The target was an ABM domain-containing protein from Alteromonadales.

Target sequence: MIEFSVLLYAKEGRSEALAEALLPLVKESQKEDGAIMYDLHASETELFIITEKWLNQEALDKHEATPHFLSFQAAAEKLVDKVVRLPKVVL

Starting nanobody, numbered sequentially along the chain: EVQLVESGGGVVQPGGSLRLSCAASGFTFSNFPMYWYRQAAGIERELIASILVSGLAGYVDSVKGRFTISRDNSENTMYLQMNSLRAEDTGLYYCARFRELEDPNVKIFGDAGYYWGQGTLVTVSS

This is the structural model for those sequences.
């Protein structure tokens, strides 16, 4: 099991556009084999969080090579300031 | 110093093929995912393909089935084989690697978030 959260910080004025770009990413990611959890959380600010759980590294690698992942990565160039990955704390 | 140098661009007719190369230096090539972007005149750069450390390749829909990304870690080189080229494939092609910040859990997006080559021009015209 591979578990982490991804914090996405929208560029100034881009929060709504980022939310719209995230919807197809989340919807398609939830359909992937080995996607145990892929949930989007929004704040009232520029911050969005995706909580992720993957069966194994092979499933996560396949996710990062999907068309929906690459389409989001391309859109993120204009919408996202930074991304921070936070591993799940064990204990 | 990280350097990326693209080559292999040129003029080709629709339906033709080209093979691009990206020569990498200044880092341990095999430790990094690598990317191809392209930029047509008057629009922003777009991601078209990725290749992971494992060698697993990913493509956007517009090039899937026509383009093949590959890497040769012994030569520190990434390739893009482009088949069935169309007029809309015309543009400047860049290879890219994410910048490694002090915190590897943080990625910055946009031009400042990558190391870029200078690009190689692909022109598809009759």
């Amino acid at each position: 099991m591979i578990e982490f959260s991804v914090l996405l910080y929208a560029k100034e004025g881009r929060s709504e556009a980022l939310a719209e770009a995230l919807l197809p990413l989340v919807k398609e990611s939830q359909k992937e084999d080995g996607a145990i959890m892929y949930d989007l959380h929004a704040s009232e600010t520029e911050l969005f969080i995706i909580t992720e759980k993957w069966l194994n590294q092979e499933a996560l690698d396949k996710h990062e090579a999907t068309p929906h992942f690459l389409s989001f990565q391309a859109a993120a160039e204009k919408l996202v300031d930074k991304v921070v990955r936070l591993p799940k704390v064990v204990l | 110093e990280v350097q990326l140098v693209e080559s292999g661009g040129g003029v080709v007719q629709p339906g033709g093929s080209l093979r691009l190369s990206c020569a990498a230096s200044g880092f341990t090539f095999s430790n990094f995912p690598m990317y191809w972007y392209r930029q047509a005149a008057g629009i922003e750069r777009e991601l078209i393909a990725s290749i992971l450390v494992s060698g697993l390749a990913g493509y956007v829909d517009s090039v899937k089935g026509r383009f093949t990304i590959s890497r040769d870690n012994s030569e520190n080189t990434m390739y893009l084989q482009m088949n069935s080229l169309r007029a809309e494939d015309t543009g400047l092609y860049y290879c890219a690697r994410f910048r490694e910040l002090e915190d590897p859990n943080v990625k910055i997006f946009g031009d400042a978030g990558y190391y870029w080559g200078q690009g190689t021009l692909v022109t598809v015209s009759s």

All structures and binding outcomes described here came from computation, not from experiment.

## Mutant 1: Y35H

Y35, in the binder's CDR1, grazed target Q73. With histidine there, the mutant scored below the starting design and was dropped. No reliable binding pose emerged, so contacts could not explain the loss.

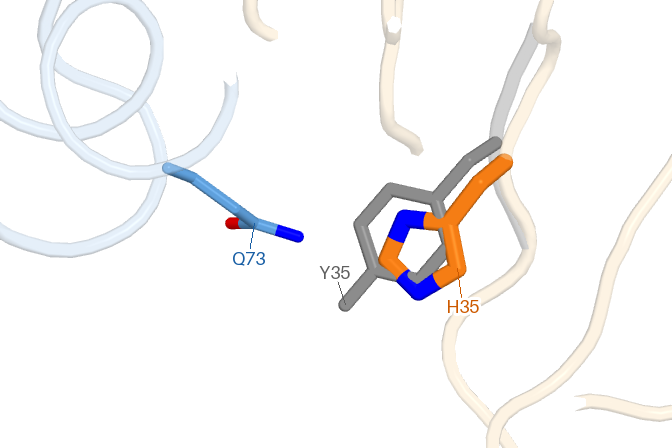
Y35H beside target Q73, with the old side chain in gray, the new one in orange and the target in blue. The close-ups each come from a single predicted structure, whose polar contacts are dashed; a bond that most other predictions lack is treated as absent in the text.

## Mutant 2: F109L

F109, in CDR3, packed against target A76, E77, V80 and V83, while its backbone hydrogen-bonded to that of D81. Leucine left predicted affinity about the same and was not kept. It retained all these contacts except E77, suggesting that this largely nonpolar patch did not require an aromatic ring.

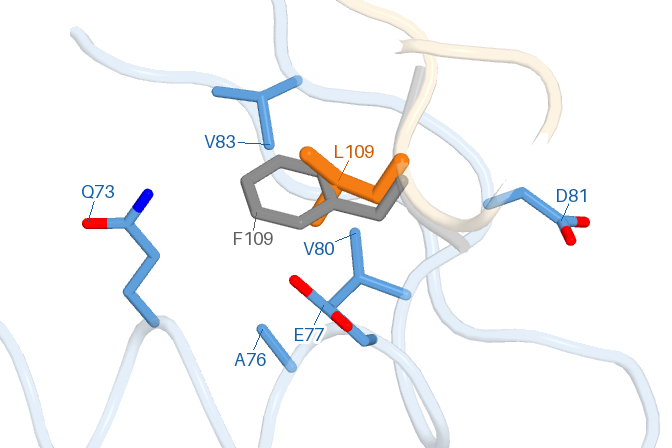
F109L among target Q73, A76, E77, V80, D81 and V83.

## Mutant 3: S50I

S50, in CDR2, lightly touched target E64 and L70. Predicted affinity was far lower with isoleucine, so serine stayed. The mutant could not be placed on the target with confidence. A bulky, branched side chain may have been hard to accommodate where a small polar one had sat.

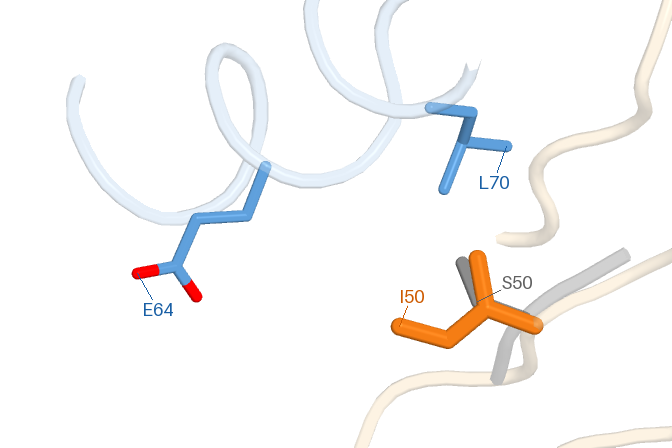
S50I near target E64 and L70.

## Mutant 4: Y114T

Y114, in CDR3, lay against target E77 and hydrogen-bonded to it. The threonine mutant scored below the starting design and was discarded. Its pose was uncertain, but threonine was probably too short to bring its hydroxyl to the glutamate or replace the ring's packing.

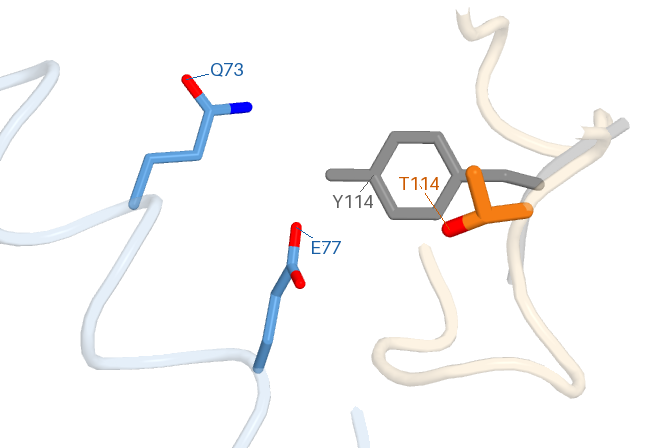
Y114T with target Q73 and E77.

## Mutant 5: F109M

Methionine replaced binder F109, whose ring rested on target A76, E77, V80 and V83. Predicted affinity was higher, making this the best design so far. M109 kept the backbone bond to D81 and packed against A76, V80, V83 and D81 itself. Neither phenylalanine nor leucine had packed against D81, so the flexible, unbranched chain may have followed this surface more closely.

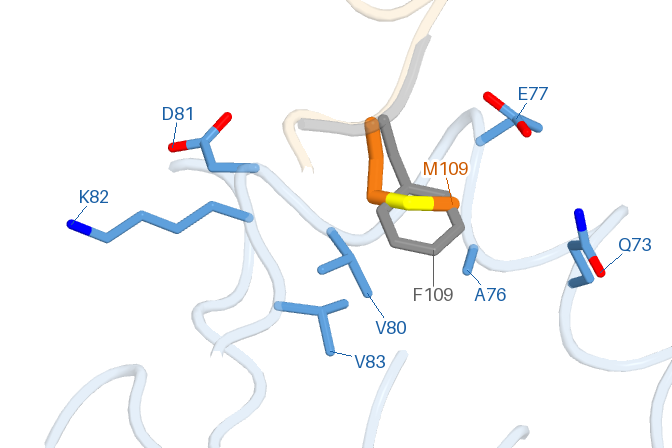
F109M among target Q73, A76, E77, V80, D81, K82 and V83.

## Mutant 6: K107L

K107, in CDR3, shared a backbone hydrogen bond with target V83. With leucine, the mutant scored level with the F109M design and was not adopted. The bond persisted, as expected of one that used neither side chain. Elsewhere, binder E44 gained a salt bridge to target K78 without evident benefit.

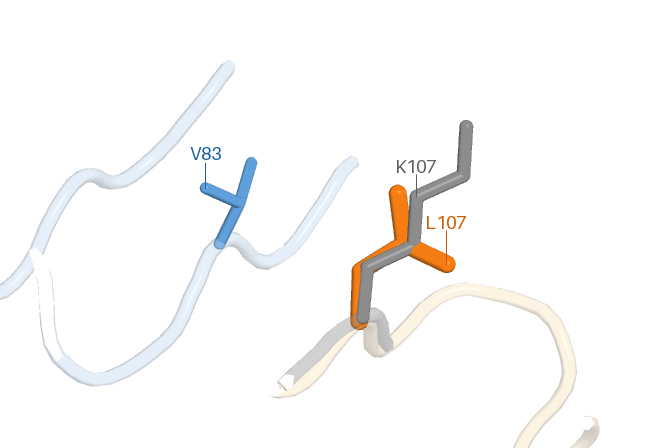
K107L beside target V83.

## Mutant 7: F98R

F98, in CDR3, made only glancing contact with target Q73. The arginine mutant scored above the best design so far, and F98R joined F109M. R98 just reached target E77, while binder E44 stopped packing against target K78. A positive charge near the acidic E77 may have helped, although so light a contact left this uncertain.

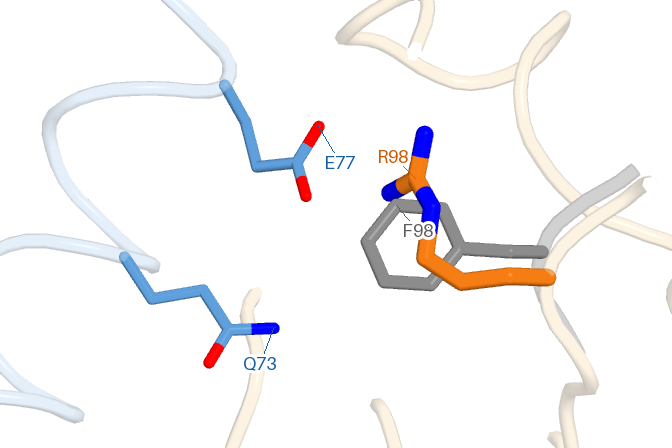
F98R near target Q73 and E77.

## Mutant 8: K107L

Leucine again replaced binder K107, the backbone partner of target V83, now in the F98R/F109M design. Predicted affinity was essentially unchanged, and lysine stayed. The backbone bond held, and binder R98 formed a salt bridge with target E77. Again, an extra modelled salt bridge did not make a better design.

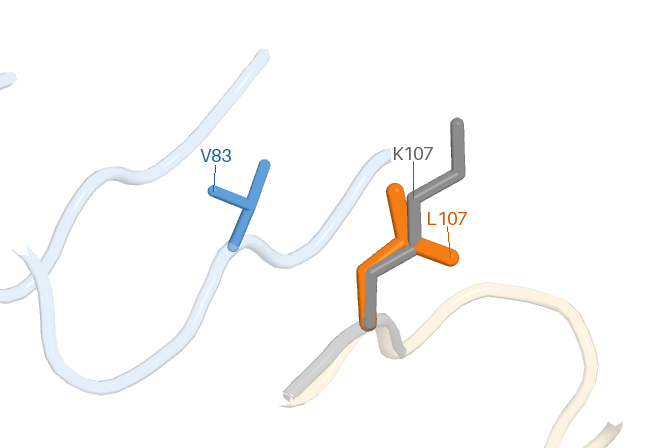
K107L with target V83.

## Mutant 9: L52V

L52, in CDR2, packed against target D61. Shortening it to valine lowered predicted affinity, and leucine was retained. V52 made no consistent contact, probably because it lacked the reach. Gains elsewhere did not compensate: binder E44 packed against target K78 and formed a salt bridge with it, and binder Y114 hydrogen-bonded to target Q73.

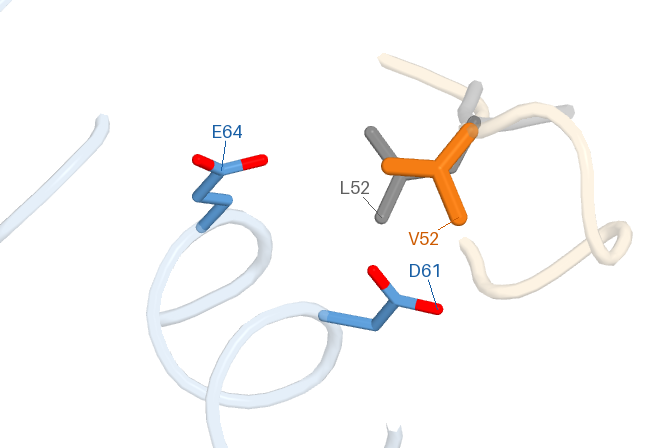
L52V near target D61 and E64.

## Mutant 10: I108G/M109F

Two CDR3 neighbors changed together. I108, which brushed target D81 and K82, became glycine. M109, which covered target A76, E77, V80, D81 and V83, reverted to phenylalanine. The pair scored far below the best design so far and was rejected.

G108 only grazed D81, and F109 lost both the packing and the backbone bond to that residue. Binder V106 gained packing against target K82, while binder N105 lost its packing against target R85. Phenylalanine had supported the D81 bond in the starting design, so glycine may have loosened the loop, but the two effects were not separated.

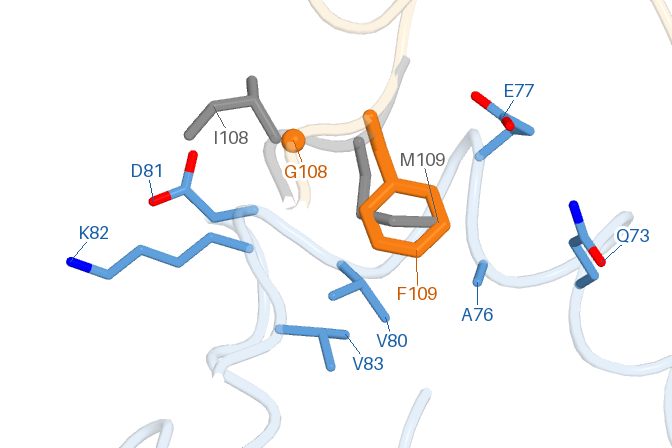
I108G/M109F among target Q73, A76, E77, V80, D81, K82 and V83.

## Mutant 11: A57G

A57, in CDR2, was in marginal contact with target A65. With glycine, predicted affinity was higher, and A57G was carried forward with F98R/F109M. G57 touched A65 just as lightly, so the contacts did not explain the gain. Glycine's wider range of backbone angles may have eased the local conformation.

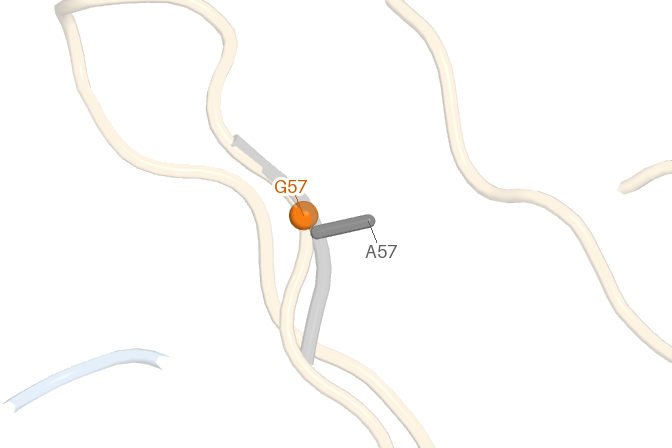
A57G, with no target residue close enough to be drawn.

## Mutant 12: Y59M

Y59, in CDR2, skimmed target A65, P67 and L70. The methionine mutant scored about the same as the best design so far and was set aside. M59 made the same faint contacts, suggesting that tyrosine's ring and hydroxyl offered no special advantage here.

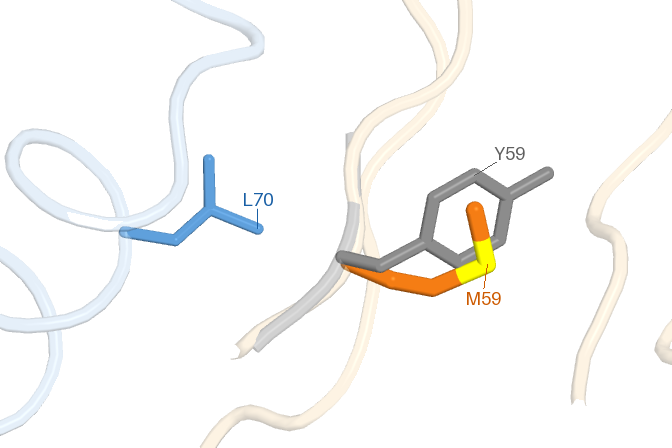
Y59M beside target L70.

## Mutant 13: K107L

With A57G now present, binder K107 still bonded to the backbone of target V83 and was again changed to leucine. Predicted affinity held steady, and the mutation was not kept. The bond survived here too, consistent with a position that contributed mainly through its backbone.

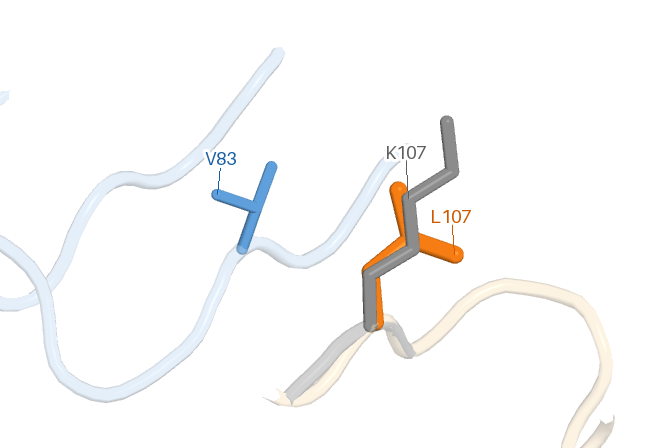
K107L next to target V83.

## Mutant 14: A112S

A112, in CDR3, had no lasting contact with the target. Serine made no appreciable difference to predicted affinity, so alanine remained. S112 also made no stable contact, and its hydroxyl apparently found no partner across the interface.

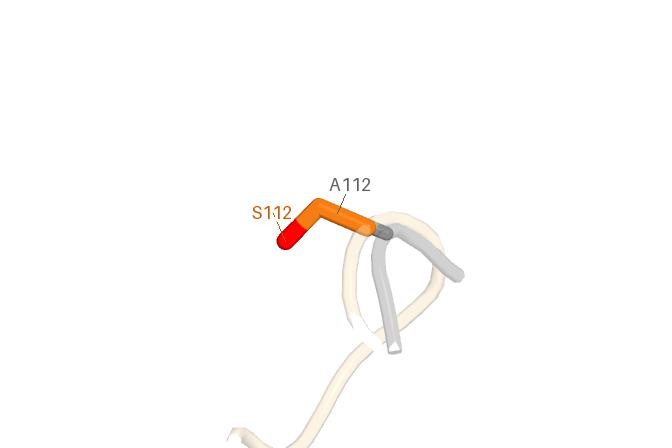
A112S, with no target residue near enough to be shown.

## Mutant 15: P33D/K107Q

P33, a CDR1 residue with no consistent target contact, became aspartate, while binder K107, backbone-bonded to target V83, became glutamine. This mutant scored above the best design so far, and both mutations were kept.

Q107 preserved the backbone bond. D33 lay near target E64, a pairing of like charges that would normally be unfavorable. The contacts therefore offered no explanation, and because neither mutation was tried alone, neither could be given the credit.

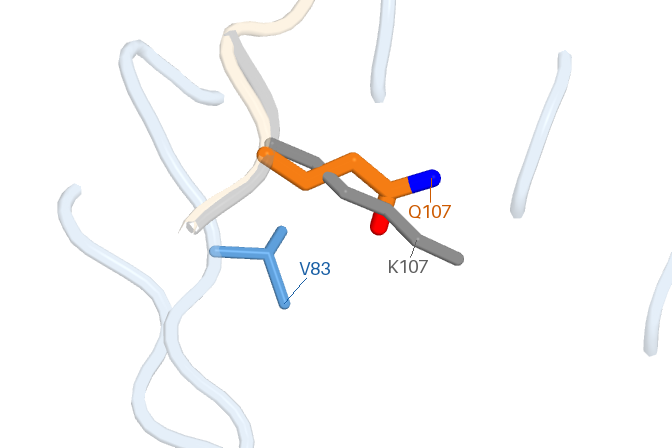
K107Q beside target V83.

## Mutant 16: S50G

Binder S50, still lightly touching target E64 and L70, was changed to glycine. Predicted affinity was lower, and serine was retained. G50 grazed only L70, and binder L47 lost its packing against that residue. Since isoleucine had also fared poorly, serine may have been small enough to fit yet large enough to support the neighboring packing.

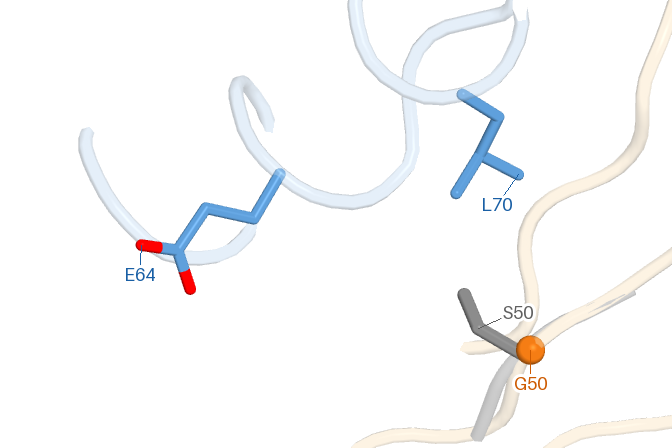
S50G near target E64 and L70.

## What the predictions favored

The best design overall was mutant 15, which carried P33D/A57G/F98R/K107Q/F109M. It scored far above the starting nanobody, and its interface was predicted with confidence.

Final sequence: EVQLVESGGGVVQPGGSLRLSCAASGFTFSNFDMYWYRQAAGIERELIASILVSGLGGYVDSVKGRFTISRDNSENTMYLQMNSLRAEDTGLYYCARRRELEDPNVQIMGDAGYYWGQGTLVTVSS

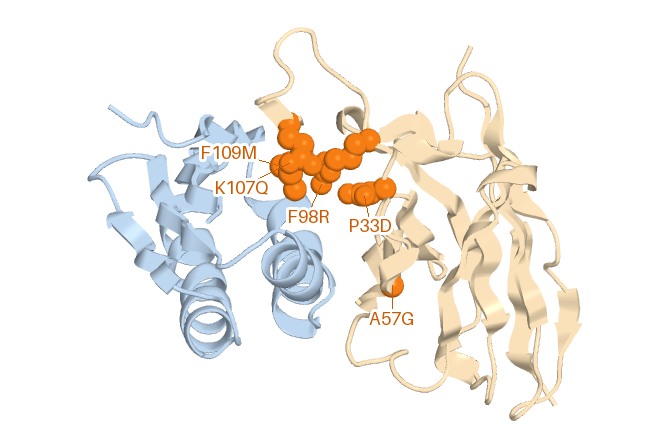
The whole final complex, with the target in pale blue, the binder in pale orange and side chains that differ from the start as orange spheres.

The predictions favored a CDR3 running alongside the target's strand, with the backbones of binder residues 105, 107 and 109 bonded to those of target R85, V83 and D81, and binder V106 resting on target V84. That pairing tolerated lysine, leucine or glutamine at 107. Position 109 suited a hydrophobic side chain against target A76, V80 and V83, with flexible methionine preferred to phenylalanine or leucine.

On the target's helical surface, E77 drew hydrogen bonds from binder Y37, Y114 and the G110 backbone, and arginine was preferred to phenylalanine at nearby binder position 98. Binder leucines supplied much of the remaining packing: L47 on target L70 and Q73, L52 on D61, and L56 on D61, K62 and A65. In the binder, the predictions also favored serine at 50, glycine at 57 and the D33/Q107 pair, for reasons the contacts left unclear.

They disfavored shortening binder L52 or Y114, putting histidine at 35, replacing S50 with glycine or especially isoleucine, and combining glycine at 108 with phenylalanine at 109.